Target, a hemerythrin family protein from a Rhodocyclaceae bacterium: MQTIQWSADYSVGDDEIDRQHRQLIAVINRLGQLLSGGVDADGATPQQIFDMLADYVTSHFAYEEQRMIDAGYPLDKVEAHRGEHRRILKSLQRFEMQLEDGDDAALEELMPFLYGDWLTNHICAVDSDYADTLAAARKPG

Starting minibinder: PPGMSPAAYRAYKVFYLRAKGYIIWYQSRPLSPRKRDLLDRAIKALLEDGDPERAMALLRELMAQ

The predicted pose of the binder on its target:
């Protein structure tokens, strides 16, 4: 089964954020391979991999928000970004509850969300916001 | 692509990466002949024609079936 492969198109120009995005992609790919009929090399269940994803996403969002503040990103834009993070976390919590209840059909909706919608919207939003902030910081009057 | 403004390139990248993600998922799924045809056309639009907006339009049609 094909997986999402890291490329320069995913880079946001920050080594640690890029490293965390690579790890997110790896966990998403691991879940997708399981759901496509594969076997996890460590014997993990879909629930265990999803729990790892949810924990990592929570830590990643907290790190990202602090890096935006430290880089001088405008606070109103940081709050808008936190709002998007909260919506994503709420969606993940809903999927987590469905998986714990044995509703494996929820996974047919989860994977297009992860592969297509969330991953690209998250990366593209961070990339755009960083570029604007860095450009503004580099033009002192 | 050369000559593309930063904003146009970001839009191109969004469509490209989103289409690629959907294609990877739907290639792993059992699909009706109609959905398979839409997927194959989306792959061609993305990888052969360099047209991620067309690929996304085909994928949206696939998802709406």
């Amino acid at each position: 089964m094909q997986t999402i492969q890291w490329s320069a198109d995913y880079s946001v120009g920050d080594d640690e954020i890029d490293r965390q995005h690579r790890q997110l992609i790896a966990v998403i790919n691991r879940l997708g391979q399981l759901l496509s009929g594969g076997v996890d090399a460590d014997g993990a269940t879909p629930q265990q991999i999803f729990d790892m994803l949810a924990d990592y996403v929570t830590s990643h969002f907290a790190y990202e928000e602090q890096r935006m503040i430290d880089a001088g990103y405008p606070l109103d834009k940081v709050e808008a970004h936190r709002g998007e993070h909260r919506r994503i976390l709420k969606s993940l919590q809903r999927f987590e509850m469905q998986l714990e209840d044995g509703d494996d059909a929820a996974l047919e909706e989860l994977m297009p969300f992860l592969y297509g919608d969330w991953l690209t919207n998250h990366i593209c939003a961070v990339d755009s916001d960083y570029a604007d902030t860095l450009a503004a910081a580099r033009k002192p009057g | 692509p050369p000559g593309m403004s930063p904003a146009a390139y970001r839009a191109y990248k969004v469509f490209y990466l989103r289409a690629k993600g959907y294609i990877i998922w739907y290639q792993s799924r059992p699909l009706s002949p109609r959905k398979r045809d839409l997927l194959d056309r989306a792959i061609k639009a993305l990888l052969e024609d360099g047209d991620p907006e067309r690929a996304m339009a085909l994928l949206r049609e696939l998802m709406a079936q």

All structures and binding effects described here were predicted by computation, and none was measured.

## Mutant 1

V14L with R18Q left predicted binding essentially unchanged. In the binder's first helix, leucine packed against target C124 as valine had. Glutamine gave up the salt bridge to target D117 but hydrogen-bonded to the backbone of target G116 and touched T120, which may have compensated. The starting design remained the running best.

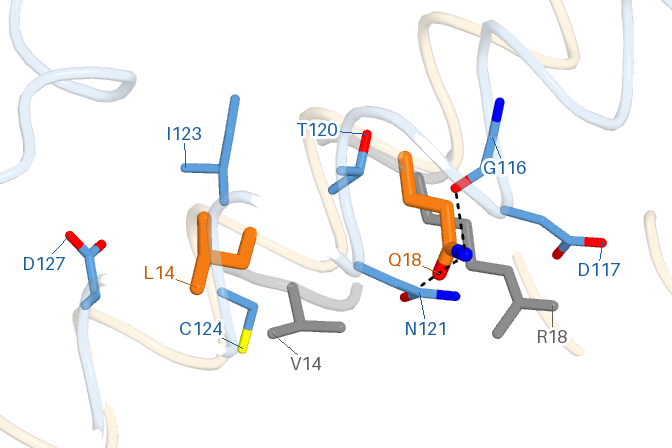
R18Q and V14L near target G116, D117, T120 and C124, with old side chains in gray, new ones in orange and target residues in blue. Dashes in these pictures mark polar contacts in a single prediction; the description keeps to bonds found in a majority of the models.

## Mutant 2

R18Q with I24R was strongly disfavored by the calculation, and no reliable complex emerged. Because R18Q had been tolerated in mutant 1, I24R was the likelier cause. Isoleucine had rested against target Q2, T3 and I4, a loop that offers no acidic side chain to pair with arginine.

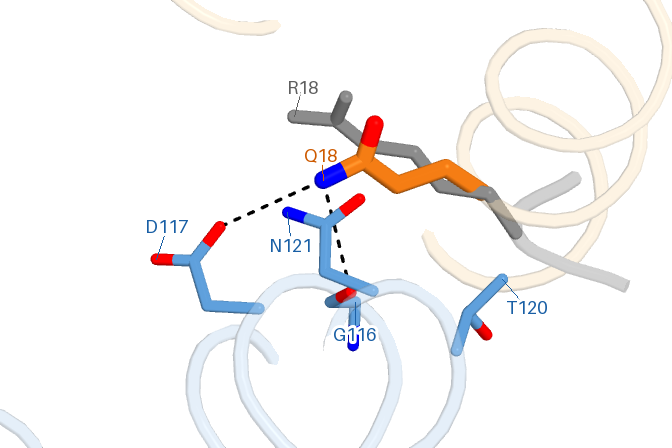
R18Q beside target G116, D117, T120 and N121.

## Mutant 3

With R10K and L17K, computed binding fell sharply, and the binder could not be placed with confidence. Binder R10 had touched target S128, while binder L17 had packed against target D9, Y10 and T120. Swapping arginine for lysine preserves charge, so a new charge at the hydrophobic position 17 seemed the more probable problem.

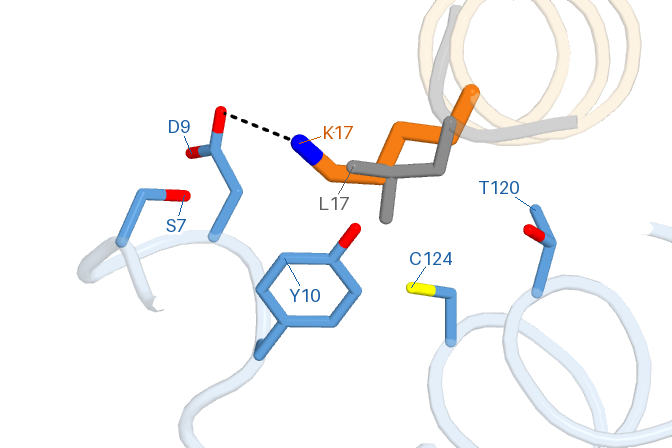
L17K among target D9, Y10, T120 and C124.

## Mutant 4

L17F with R18N reduced predicted binding. Phenylalanine kept leucine's partners, target D9, Y10 and T120. The short asparagine lost target G116 and the D117 salt bridge, instead touching T120 and hydrogen-bonding to N121. Either the bulkier ring or the shorter, neutral side chain could have been responsible.

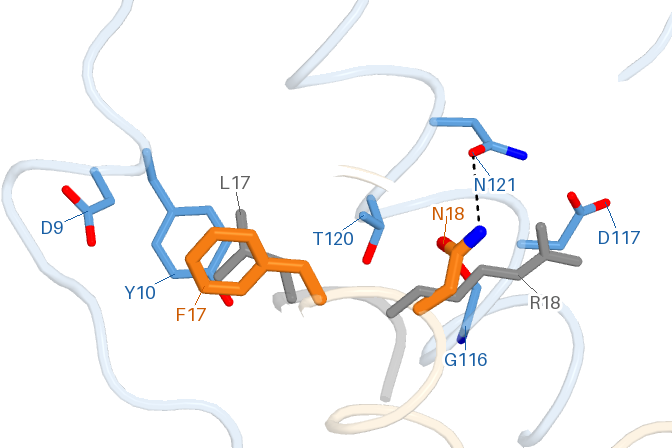
L17F and R18N with target D9, Y10, D117, T120 and N121.

## Mutant 5

Y26W with K35R was favored by the calculation and became the running best. Tyrosine had only grazed target P112, whereas the larger tryptophan packed against both P112 and E108. In the second helix, R35 formed a salt bridge with target E108, replacing the one from binder R29. Binder W25 also gained contact with target G32 and L107, including a hydrogen bond to the L107 backbone. Both edits may have helped.

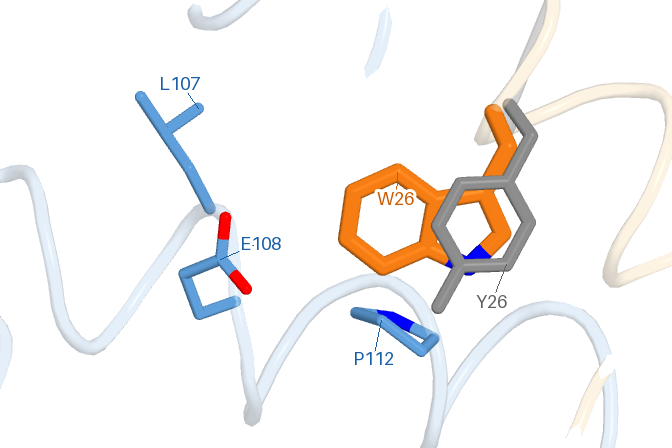
Y26W next to target L107, E108 and P112.

## Mutant 6

Computed binding went down steeply with I24L and W25F. Leucine retained isoleucine's contacts with target Q2, T3, I4 and Y115. Phenylalanine, smaller than tryptophan and lacking its ring NH, lost target M1, G32 and the hydrogen bond to L107, while binder W26 lost target P112. These changes pointed toward W25F, although it was not tested alone.

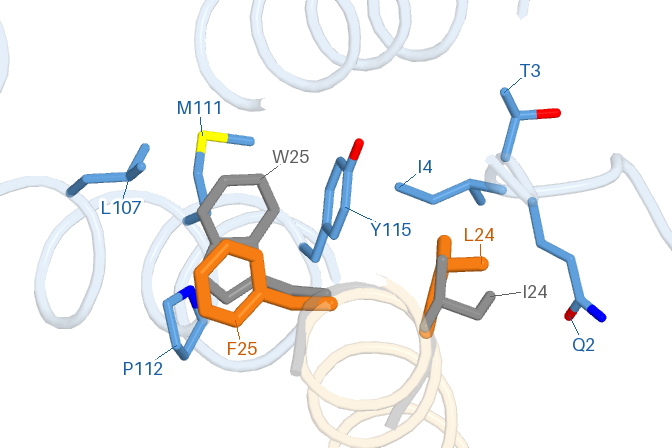
W25F and I24L against target Q2, T3, I4, L107, M111, P112 and Y115.

## Mutant 7

R10E with R35V greatly reduced predicted binding. Glutamate only brushed target C124 and S128, and its charge may have been unwelcome near target D127. Valine could not keep the salt bridge to target E108. Binder R29 resumed that pairing, but binder W25 lost its hold on target L107.

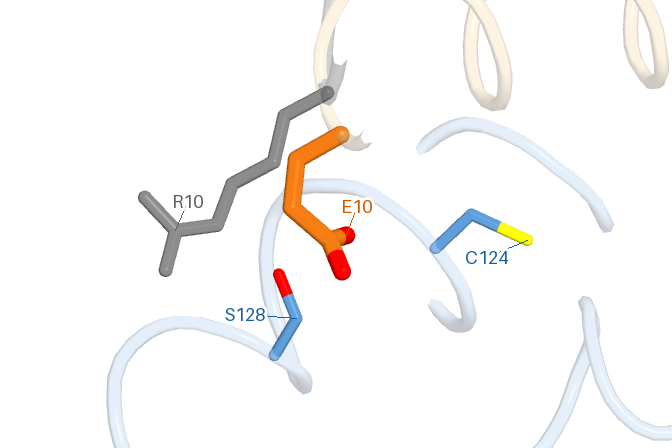
R10E near target C124 and S128.

## Mutant 8

The calculation was largely indifferent to Y9F with R18K. Neither aromatic residue at binder position 9 made lasting contact with the target. Lysine preserved the salt bridge to target D117 and the hydrogen bond to N121, suggesting that another long, positive side chain could stand in for arginine. Mutant 5 remained the running best.

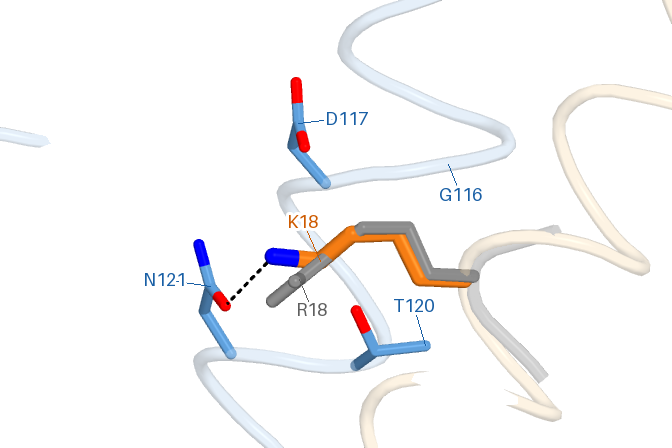
R18K with target G116, D117, T120 and N121.

## Mutant 9

W26Y with L47Y was disfavored by the calculation. Position 47, in the second helix, stayed clear of the target. The restored tyrosine at 26 touched target P112 but not E108, and binder W25 lost target G32 and L107. This reversal suggested that W26 had contributed to the gain in mutant 5, though L47Y might have affected the binder's fold.

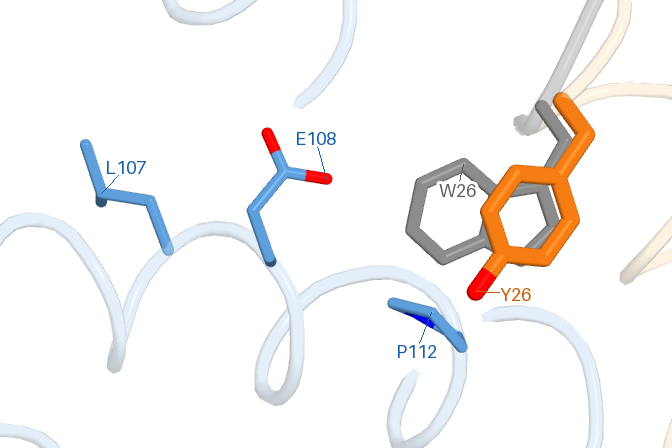
W26Y beside target L107, E108 and P112.

## Mutant 10

Y9R with K13V caused a large drop in computed binding and left no dependable binding mode. Binder Y9 had made no persistent contact, but binder K13 had hydrogen-bonded to the backbone of target D9 and formed a salt bridge with target D127. Valine's side chain can do neither, making K13V the more plausible cause.

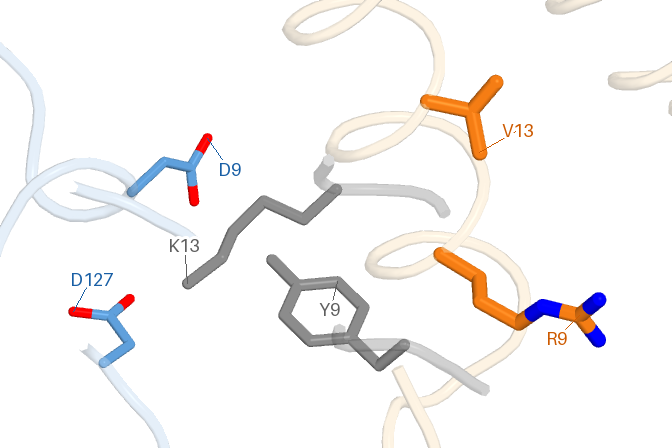
K13V and Y9R, laid onto the earlier design's pose, near target D9 and D127.

## Mutant 11

Predicted binding was improved by R10K with V14P, giving a new running best. Lysine only skimmed target D127 and S128, and proline packed against target C124 as valine had. Binder Y9 gained contact with target D9, while binder R18 lost its hydrogen bond to target N121. These contacts did not clearly explain the gain, especially as proline usually strains a helix. The tolerance of R10K here further implicated L17K in mutant 3.

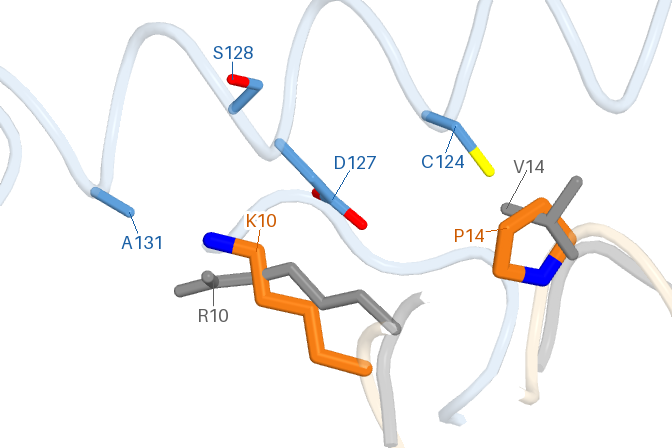
V14P and R10K with target C124, D127 and S128.

## Mutant 12

Computed binding went up with G3N and Y22K, and this mutant became the running best. Position 3, in a loop, made no regular target contact. Lysine at 22 kept target P112 and replaced tyrosine's hydrogen bond to target D117 with a salt bridge. Binder R18 regained its hydrogen bond to target N121, and binder M63 reached target P112. A second positive charge beside the aspartate was a reasonable explanation, although Y22K was not isolated.

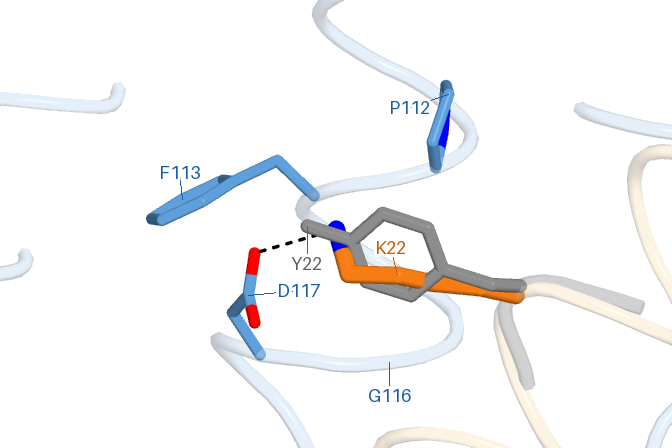
Y22K near target P112, G116 and D117.

## Mutant 13

R18M with I24L lowered predicted binding. Methionine still packed against target D117 and T120, but the D117 salt bridge and the hydrogen bonds to T120 and N121 disappeared. Leucine at 24 exchanged target T3 for I4. The loss of polar contacts may have mattered, but I24L had also appeared in the disfavored mutant 6.

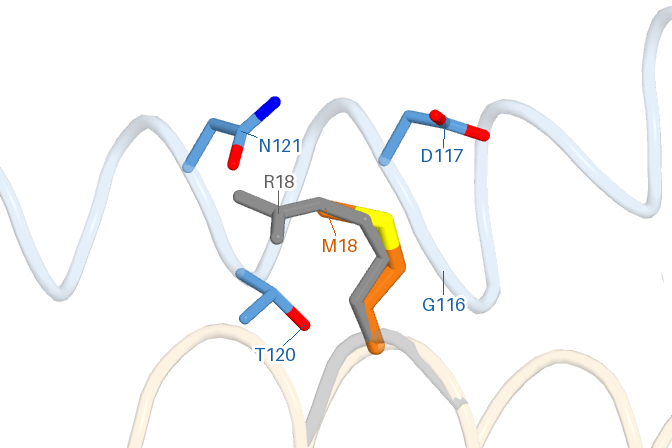
R18M against target G116, D117, T120 and N121.

## Mutant 14

The calculation disfavored P14K with R18T. Lysine kept target C124 and added a hydrogen bond to N121. Threonine hydrogen-bonded to target T120 but lost arginine's link to N121 and its salt bridge to D117. Binder Y9 also lost its hydrogen bond to target D9. The new contacts apparently did not offset these losses.

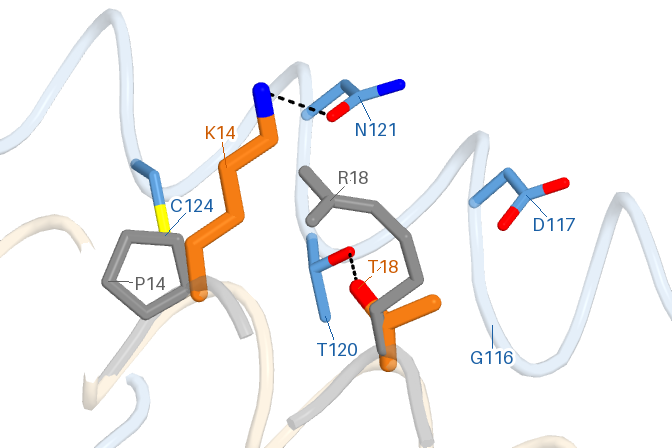
R18T and P14K with target D117, T120, N121 and C124.

## Mutant 15

Y9Q with L17Y sharply reduced predicted binding, and the binder shifted on the target. Glutamine lost the contact and hydrogen bond with target D9. Tyrosine at 17 left target D9 and Y10, lying against T120 and C124 instead. Binder K13 also lost target D9, and binder R18 lost its salt bridge to target D117. The large, polar ring may have fitted leucine's site poorly.

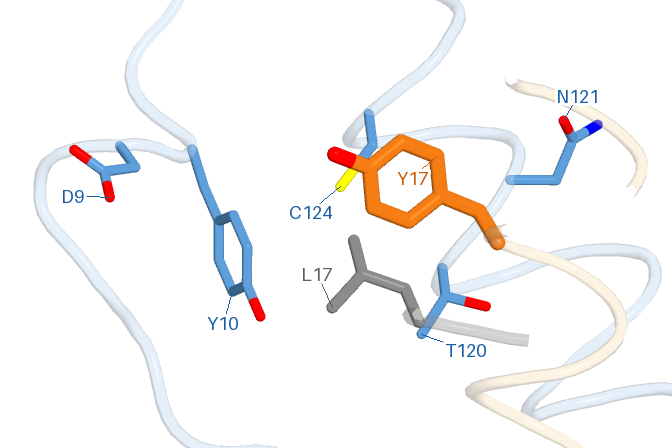
L17Y among target D9, Y10, T120 and C124.

## Mutant 16

With R18Y and W26N, computed binding dropped far below that of the running best, and no trustworthy pose was found. Tyrosine could not supply arginine's charge to target D117, and asparagine lacked the broad ring that had covered target E108 and P112. Either loss could have contributed.

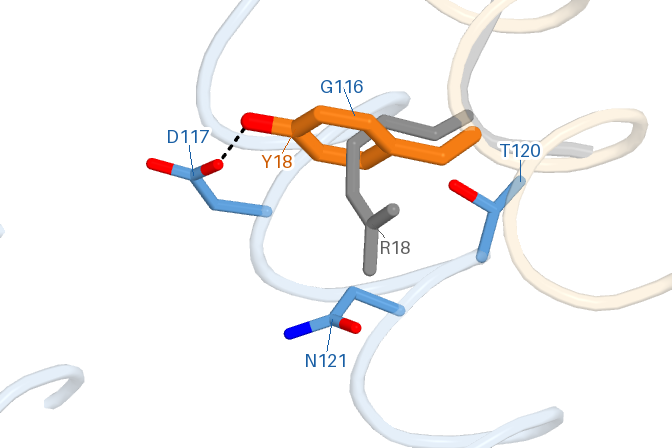
R18Y beside target G116, D117, T120 and N121.

## Final design and target preferences

Mutant 12 was the best design overall, carrying G3N, R10K, V14P, Y22K, Y26W and K35R. Its interface was modelled with confidence, and its predicted binding was greatly improved over the start.

Final sequence: PPNMSPAAYKAYKPFYLRAKGKIIWWQSRPLSPRRRDLLDRAIKALLEDGDPERAMALLRELMAQ

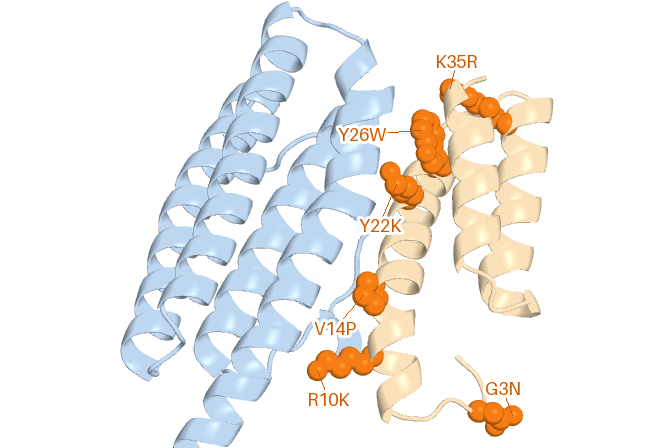
The final complex, with the target in pale blue, the binder in pale orange and side chains that differ from the start as orange spheres.

The predictions favored a binder helix combining hydrophobic packing with positive charges aimed at the target's acidic residues. Binder W25 covered target L107, M111, P112 and Y115, with W26 alongside on E108 and P112. Aliphatic binder L17 and I24 packed against target Y10 and the N-terminal loop, respectively. Among the charges, binder K13 paired with target D127, R18 and K22 with D117, and R35, from the second helix, with E108. Position 18 also accepted lysine and, in the starting background, glutamine, so its salt bridge did not appear indispensable. Position 14 accepted valine, leucine or proline against target C124.

Since edits came in pairs, individual effects remained inferences. With that caution, the predictions argued against charge at 17 or 24, aromatic rings at 17 or 18, smaller side chains at 25 or 26, an acid at 10, and loss of the positive charge at 13 or 35.